# Designing a nanobody against ferritin

The target is ferritin from Agarivorans: MRFNQLNLLLEHFVSCREAMQAMYRRLELNADSERVRMLLNYLQHQERENAAHLQAFISQAKPELLDTWTDIRLEQDLLDKVAKLSKPADMTSDDVGSLALELSEQSLGLLRLAKDELTMLGARQFLANLIEHQEKRQQQMVHATHRLDDI

The starting nanobody, numbered sequentially along its chain: QVQLQESGGGSVQPGGSLTLSCAASGYTGFIKKIGWFRQAPGKENEGVAAIRWIGIRTTYADSVKGRFTISRDNAKDTVYLRMNSLKPEDTAIYYCASKRYGRRSRGSYDYWGQGTQVTVSS

All structures and effects on binding here are computed predictions, not measurements.

## Trial 1: I54L

I54L, in the binder's CDR2, is far inferior by the score to the starting design. I54 only grazes the target's K81, L85, E102 and L103, and the leucine variant has no reliable predicted pose. Such light contacts do not explain why moving a side-chain branch costs so much. The start remains the running best.

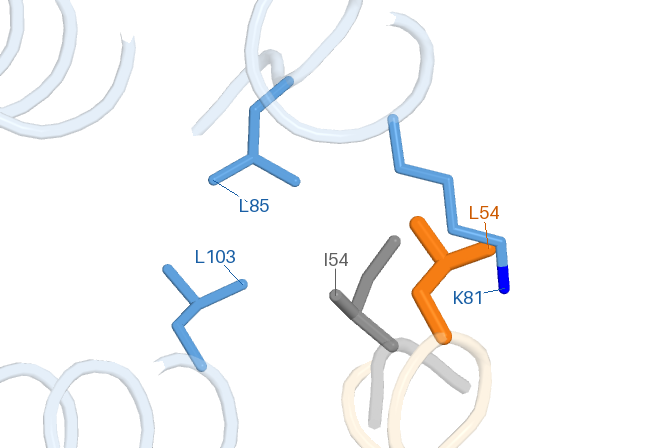
I54L laid onto the earlier pose, with the old side chain in gray, the new one in orange and target K81, L85 and L103 in blue. The close-ups each come from a single predicted structure, whose polar contacts are dashed; some don't hold up in repeat predictions, and the text doesn't count them.

## Trial 2: G29Y

With G29Y in CDR1, the design is far inferior by the score. G29 brushes target S86 and K87, whereas the variant cannot be placed with confidence. A bulky ring may be hard to fit beside this target loop. The edit is dropped.

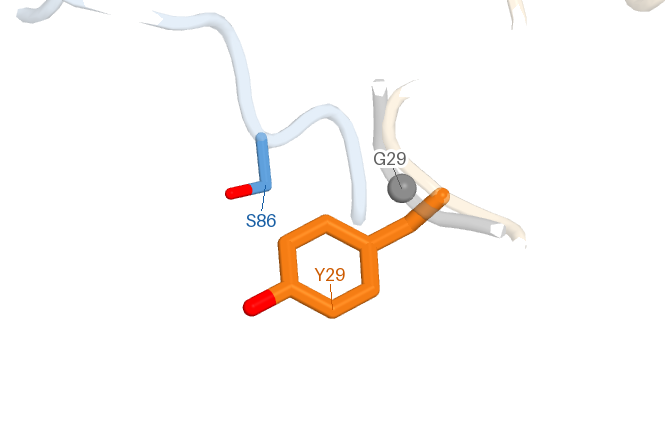
G29Y overlaid on the earlier pose, beside target S86.

## Trial 3: F30I

The CDR1 edit F30I is inferior by the score. F30 rests against target S86, K87 and P88, and with isoleucine the binding mode becomes uncertain. A flat ring probably covers this loop better than a shorter, branched side chain, so F30 stays.

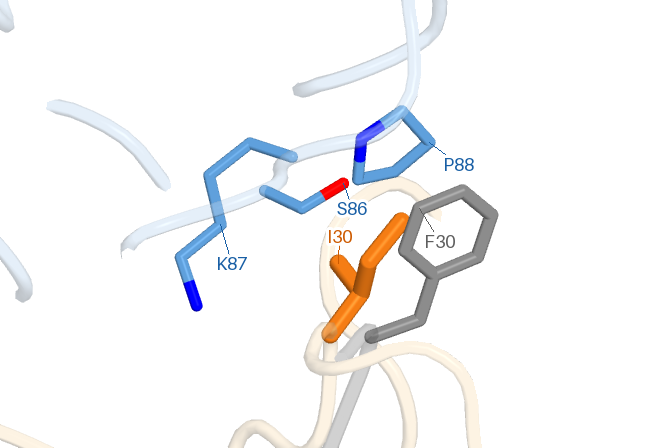
F30I overlaid on the earlier pose, with target S86, K87 and P88.

## Trial 4: R100Y

By the score, R100Y in CDR3 is far inferior. R100 makes only glancing contact with target P88 and D90, yet no dependable pose emerges without it. Losing a positive charge near D90 could contribute, but the contacts say little. Arginine is retained.

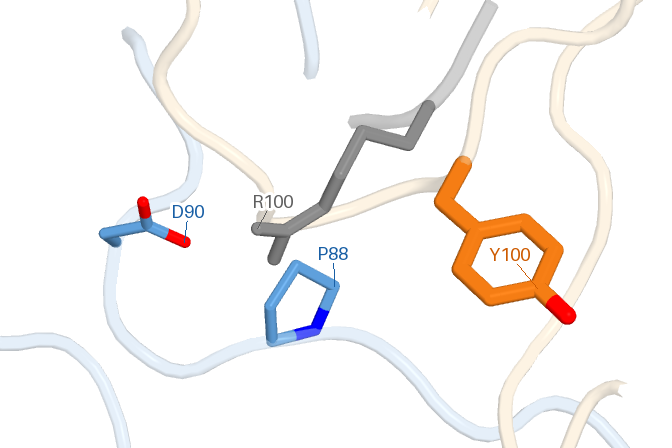
R100Y overlaid on the earlier pose, near target P88 and D90.

## Trial 5: R57N

R57N, in CDR2, proves inferior by the score and is set aside. R57 lies against target E102 and D149 and forms a salt bridge with E102, while the variant has no trustworthy placement. Asparagine is short and neutral, so it likely lacks the reach and charge that suit this acidic patch.

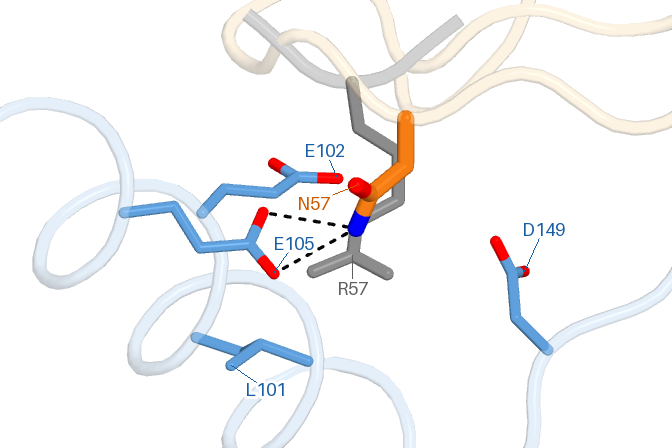
R57N with target L101, E102, E105 and D149.

## Trial 6: G29D and I54L

Together, G29D in CDR1 and I54L in CDR2 are superior by the score and become the running best. Both positions previously just skimmed the target. Now the backbone of D29 hydrogen-bonds to target K87, that of L54 to target Q106, and that of binder G55 to target E102.

Since I54L alone fares badly, D29 evidently helps when leucine is present, although G29D is not tested by itself. The new bonds use backbone atoms, suggesting that the loops sit better. Aspartate may also suit the positive charge of K87.

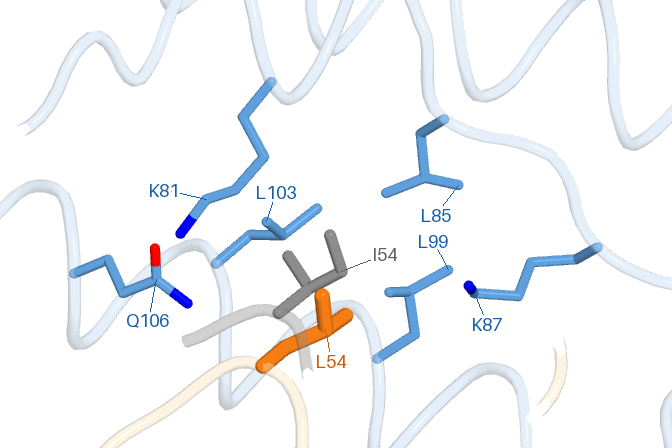
I54L with target K81, L85, K87, L99, L103 and Q106.

## Trial 7: G102S and Y109F

The CDR3 pair G102S and Y109F is far inferior by the score. In the running best, the backbone of binder G102 hydrogen-bonds to target D95, and Y109 lightly touches target I151. The variant yields no convincing pose. Serine might disturb a turn that needs glycine, or the tyrosine hydroxyl might matter, but the effects cannot be separated. Neither edit is kept.

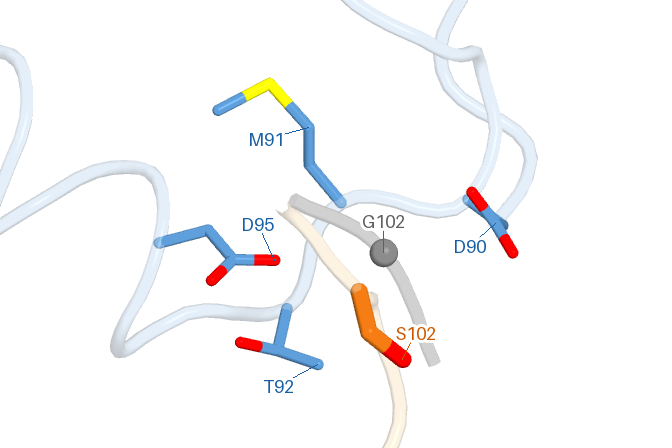
G102S overlaid on the earlier pose, with target D90, M91, T92 and D95.

## Trial 8: R103H

R103H, also in CDR3, comes out far inferior by the score. Binder R103 forms a salt bridge with target D32, hydrogen-bonds through its backbone to D90, and presses against D90 and T92. With histidine, the complex is no longer confidently predicted. A shorter, mostly neutral side chain probably cannot replace the bridge to D32, and R103 stays.

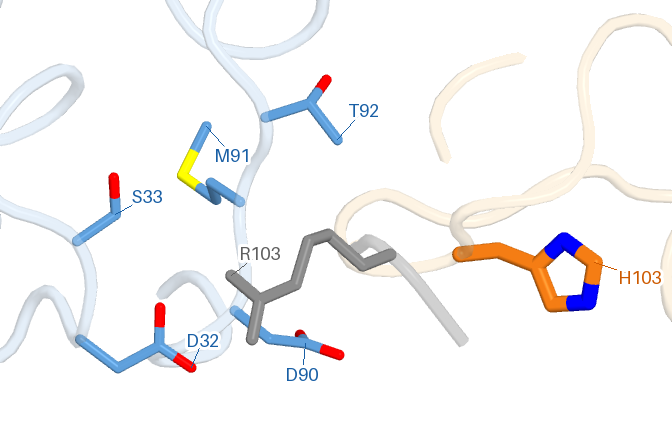
R103H overlaid on the earlier pose, with target D32, S33, D90, M91 and T92.

## Trial 9: L54K

Making L54K in CDR2 leaves the design far inferior by the score. L54 bonds to target Q106 through its backbone, which lysine could do in principle, yet the variant finds no reliable pose. A positive charge may be unwelcome near the target's leucines and lysines. Leucine remains.

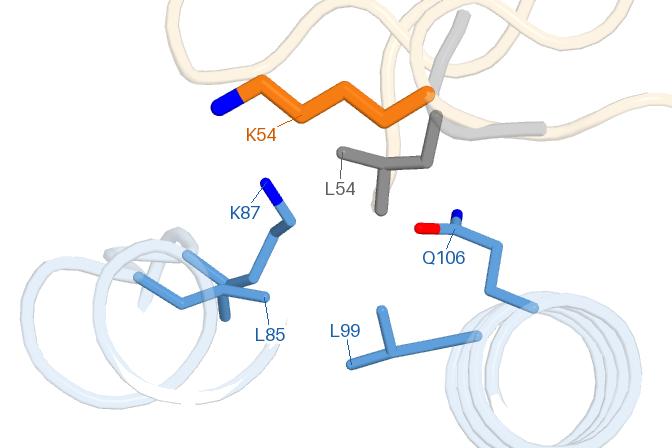
L54K overlaid on the earlier pose, with target L85, K87, L99 and Q106.

## Trial 10: T59V and Y101E

T59V in CDR2 combined with Y101E in CDR3 is inferior by the score. Valine keeps threonine's contacts with target D150 and I151. Binder Y101 covers target K87, P88, M91 and D95, while glutamate loses M91 and gains a salt bridge with K87 at the price of sitting near the negative D95.

Binder I56 gains contact with target E105, but the backbone bonds of D29 and G55 disappear. Repulsion and lost packing may outweigh the new bridge, though the valine could also be responsible. Both edits are discarded.

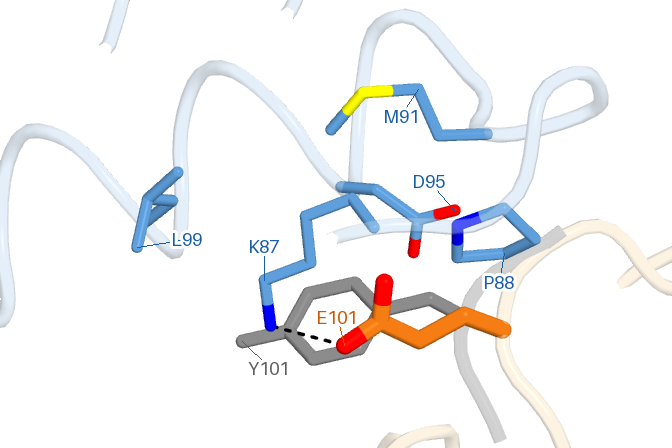
Y101E with target K87, P88, M91, D95 and L99.

## Trial 11: D29A and R52K

The score rates D29A in CDR1 with R52K in CDR2 far inferior. Beforehand, the D29 backbone bonds to target K87. R52 hydrogen-bonds to target S98, leans on E102 and forms a salt bridge with D149, though it also sits near the positive R147. The variant cannot be positioned reliably, and either edit could be the cause. Neither is carried forward.

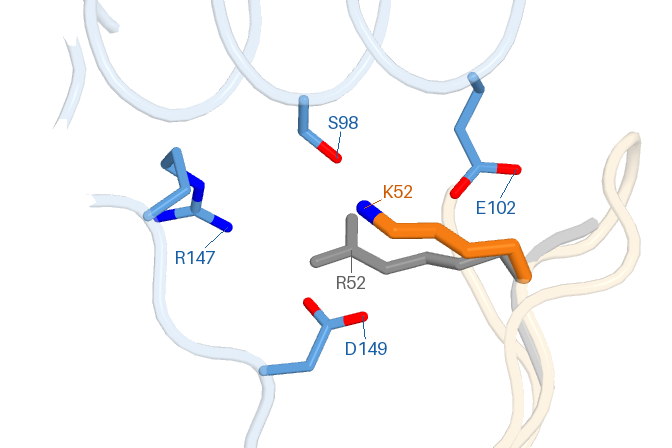
R52K overlaid on the earlier pose, with target S98, E102, R147 and D149.

## Trial 12: R52H

R52H in CDR2 is superior by the score and becomes the running best. Histidine keeps the hydrogen bond to target S98 and the contact with E102, and replaces the D149 salt bridge with a hydrogen bond. The like-charge encounter with target R147 is gone, which plausibly helps.

Binder K33 now forms a salt bridge with D149, and binder L54 and I56 settle against target L103 and Q106, respectively. The gain comes despite the loss of salt bridges from binder R57 to target E105 and from binder R100 to target D90.

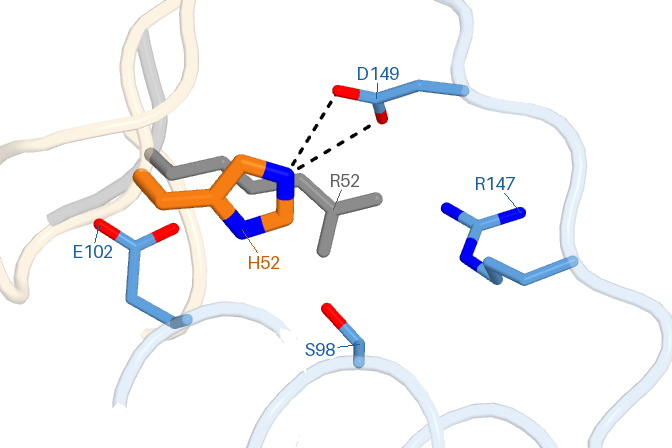
R52H with target S98, E102, R147 and D149.

## Trial 13: T59P

With T59P in CDR2, the result is inferior by the score. T59 hydrogen-bonds to target D149 and touches D150 and I151. Proline touches all three but has no hydroxyl or backbone NH to donate a bond.

Binder W53 gains contacts with target L85 and L99, while the binder's D29 loses its bond to K87, F30 its contact with S86, and K33 its bridge to D149. These scattered changes suggest a shift in the whole fit. Threonine stays.

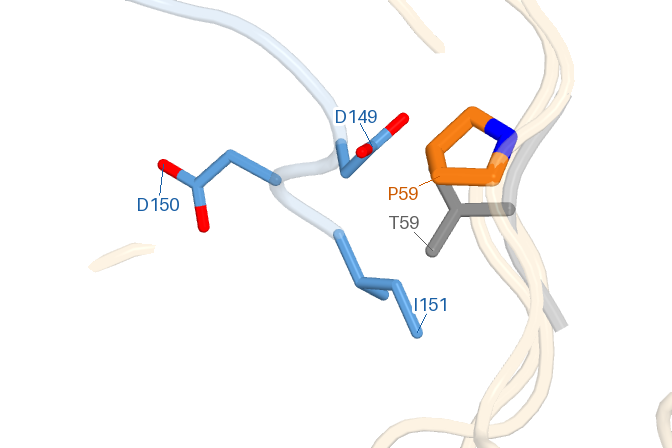
T59P with target D149, D150 and I151.

## Trial 14: L54S and Y101F

L54S in CDR2 together with Y101F in CDR3 is far inferior by the score. Serine gains a hydrogen bond to target E102 but gives up leucine's contact with L103 and backbone bond to Q106. Phenylalanine touches the same target residues as tyrosine.

Binder W53 gains contacts with target L99, E102 and L103, but the binder's F30 leaves S86, K33 loses its D149 bridge, and H52 loses its S98 bond. More changes around position 54, yet the missing tyrosine hydroxyl cannot be ruled out as a cause. Both edits are dropped.

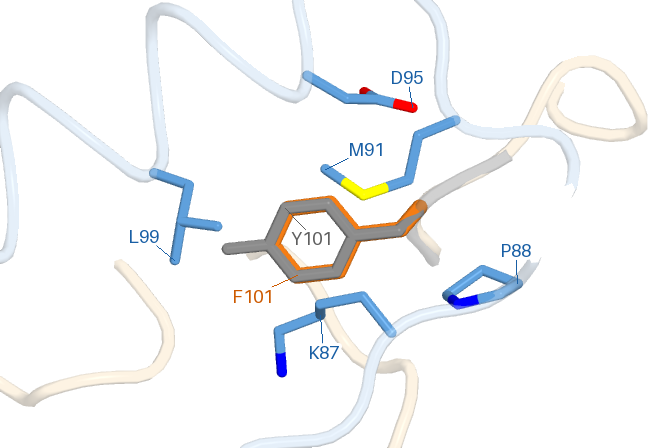
Y101F with target K87, P88, M91, D95 and L99.

## Trial 15: R100K

R100K in CDR3 is inferior by the score. Arginine grazes target P88 and D90, whereas lysine makes no consistent contact, and binder K33 loses a salt bridge to target D150. Since both lysine and tyrosine fall short, arginine's length and broad charged tip may matter beyond charge alone. R100 is kept.

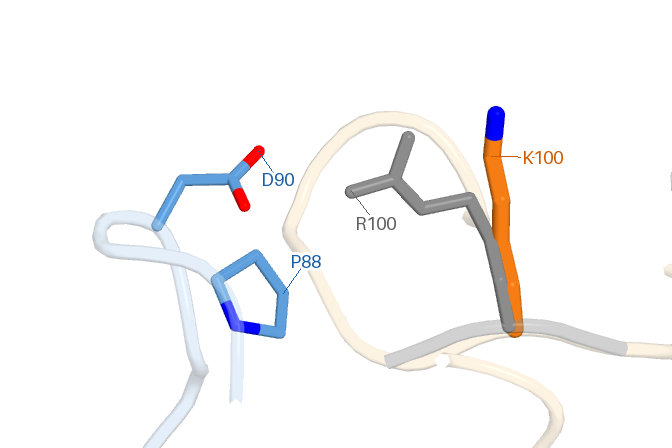
R100K near target P88 and D90.

## Trial 16: I56P

By the score, I56P in CDR2 is superior, and it becomes the running best. I56 lies against target E105 and Q106 and bonds through its backbone to E102. Proline loses that bond but nestles against all three helix residues.

Binder H52 also loses its bond to target S98, and L54 its contacts with target E102 and L103. The contacts therefore do not explain the gain, though proline may stiffen the loop in a suitable shape.

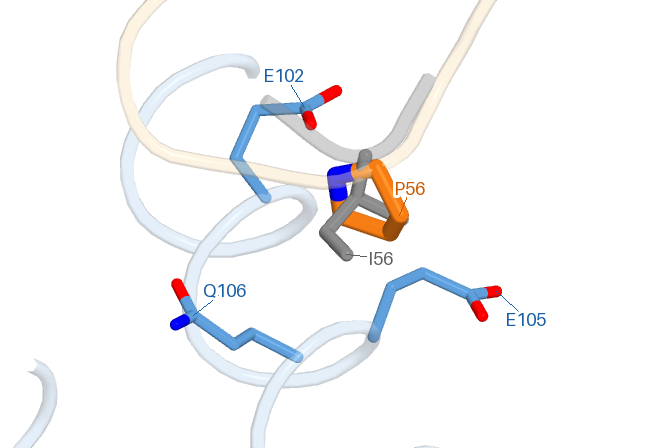
I56P with target E102, E105 and Q106.

## Trial 17: R57I

The CDR2 edit R57I is far inferior by the score and is not kept. R57 forms salt bridges with target E102 and D149, hydrogen-bonds to S98 and, through its backbone, to E102, and rests on L101 and E102. Isoleucine only lies against target L101, E102 and E105.

New contacts from binder H52 and L54 to target E102, and from L54 to Q106, do not compensate. As with asparagine, the likely problem is losing a long, positive side chain among acids.

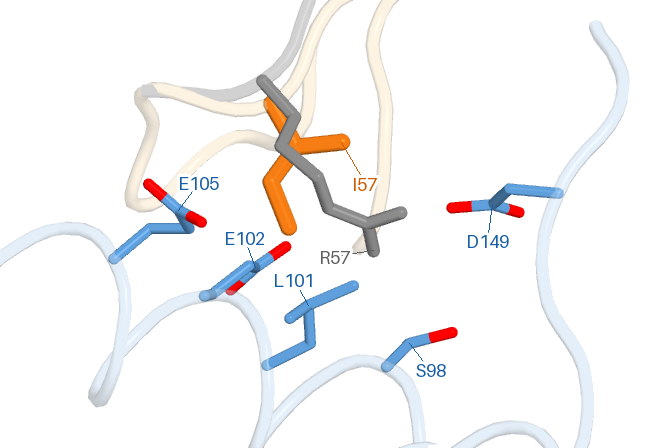
R57I with target S98, L101, E102, E105 and D149.

## The final design

The overall best comes from trial 16 and carries G29D, R52H, I54L and I56P. It is far superior to the start by the score, and its interface is confidently predicted.

Its sequence is: QVQLQESGGGSVQPGGSLTLSCAASGYTDFIKKIGWFRQAPGKENEGVAAIHWLGPRTTYADSVKGRFTISRDNAKDTVYLRMNSLKPEDTAIYYCASKRYGRRSRGSYDYWGQGTQVTVSS

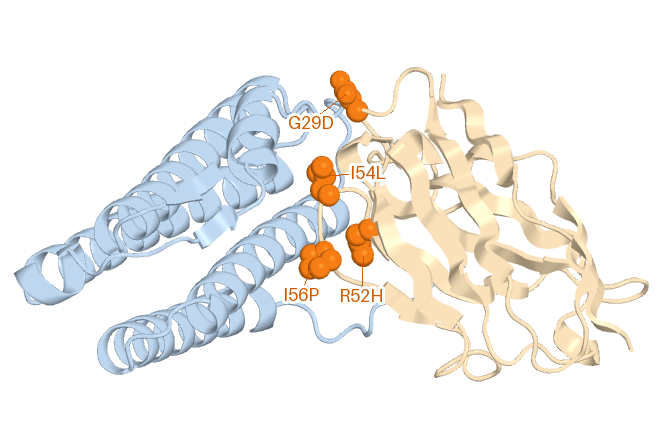
The final complex, with the target in pale blue, the binder in pale orange and side chains that differ from the start as orange spheres.

## What this target wants from a binder

The predictions favor positive side chains facing the target's acids. Binder R57 bridges E102 and D149, and binder R103 bridges D32 while its backbone holds D90. Binder K32 pairs with D94 and D95, and K33 with D149, although neither lysine is tested by an edit. Binder position 100 prefers arginine despite its light contact. Position 52, near target R147, does better with a hydrogen-bonding histidine than with arginine.

The predictions also favor aromatic rings over the target loop around K87 and P88, supplied by binder F30 and Y101, with direct evidence for F30. The target's terminal I151 rests against binder F37, A50, T59 and Y109. Elsewhere in the binder, D29 with L54, a compact proline at 56 and a backbone bond from G102 to target D95 complete the favored arrangement.

The predictions argue against replacing the binder's arginines at 57, 100 and 103, and against tyrosine at 29, isoleucine at 30, lysine at 54 or proline at 59. Leucine at 54 is favored only in designs that also carry D29, so an edit needs to be judged together with the rest of the binder.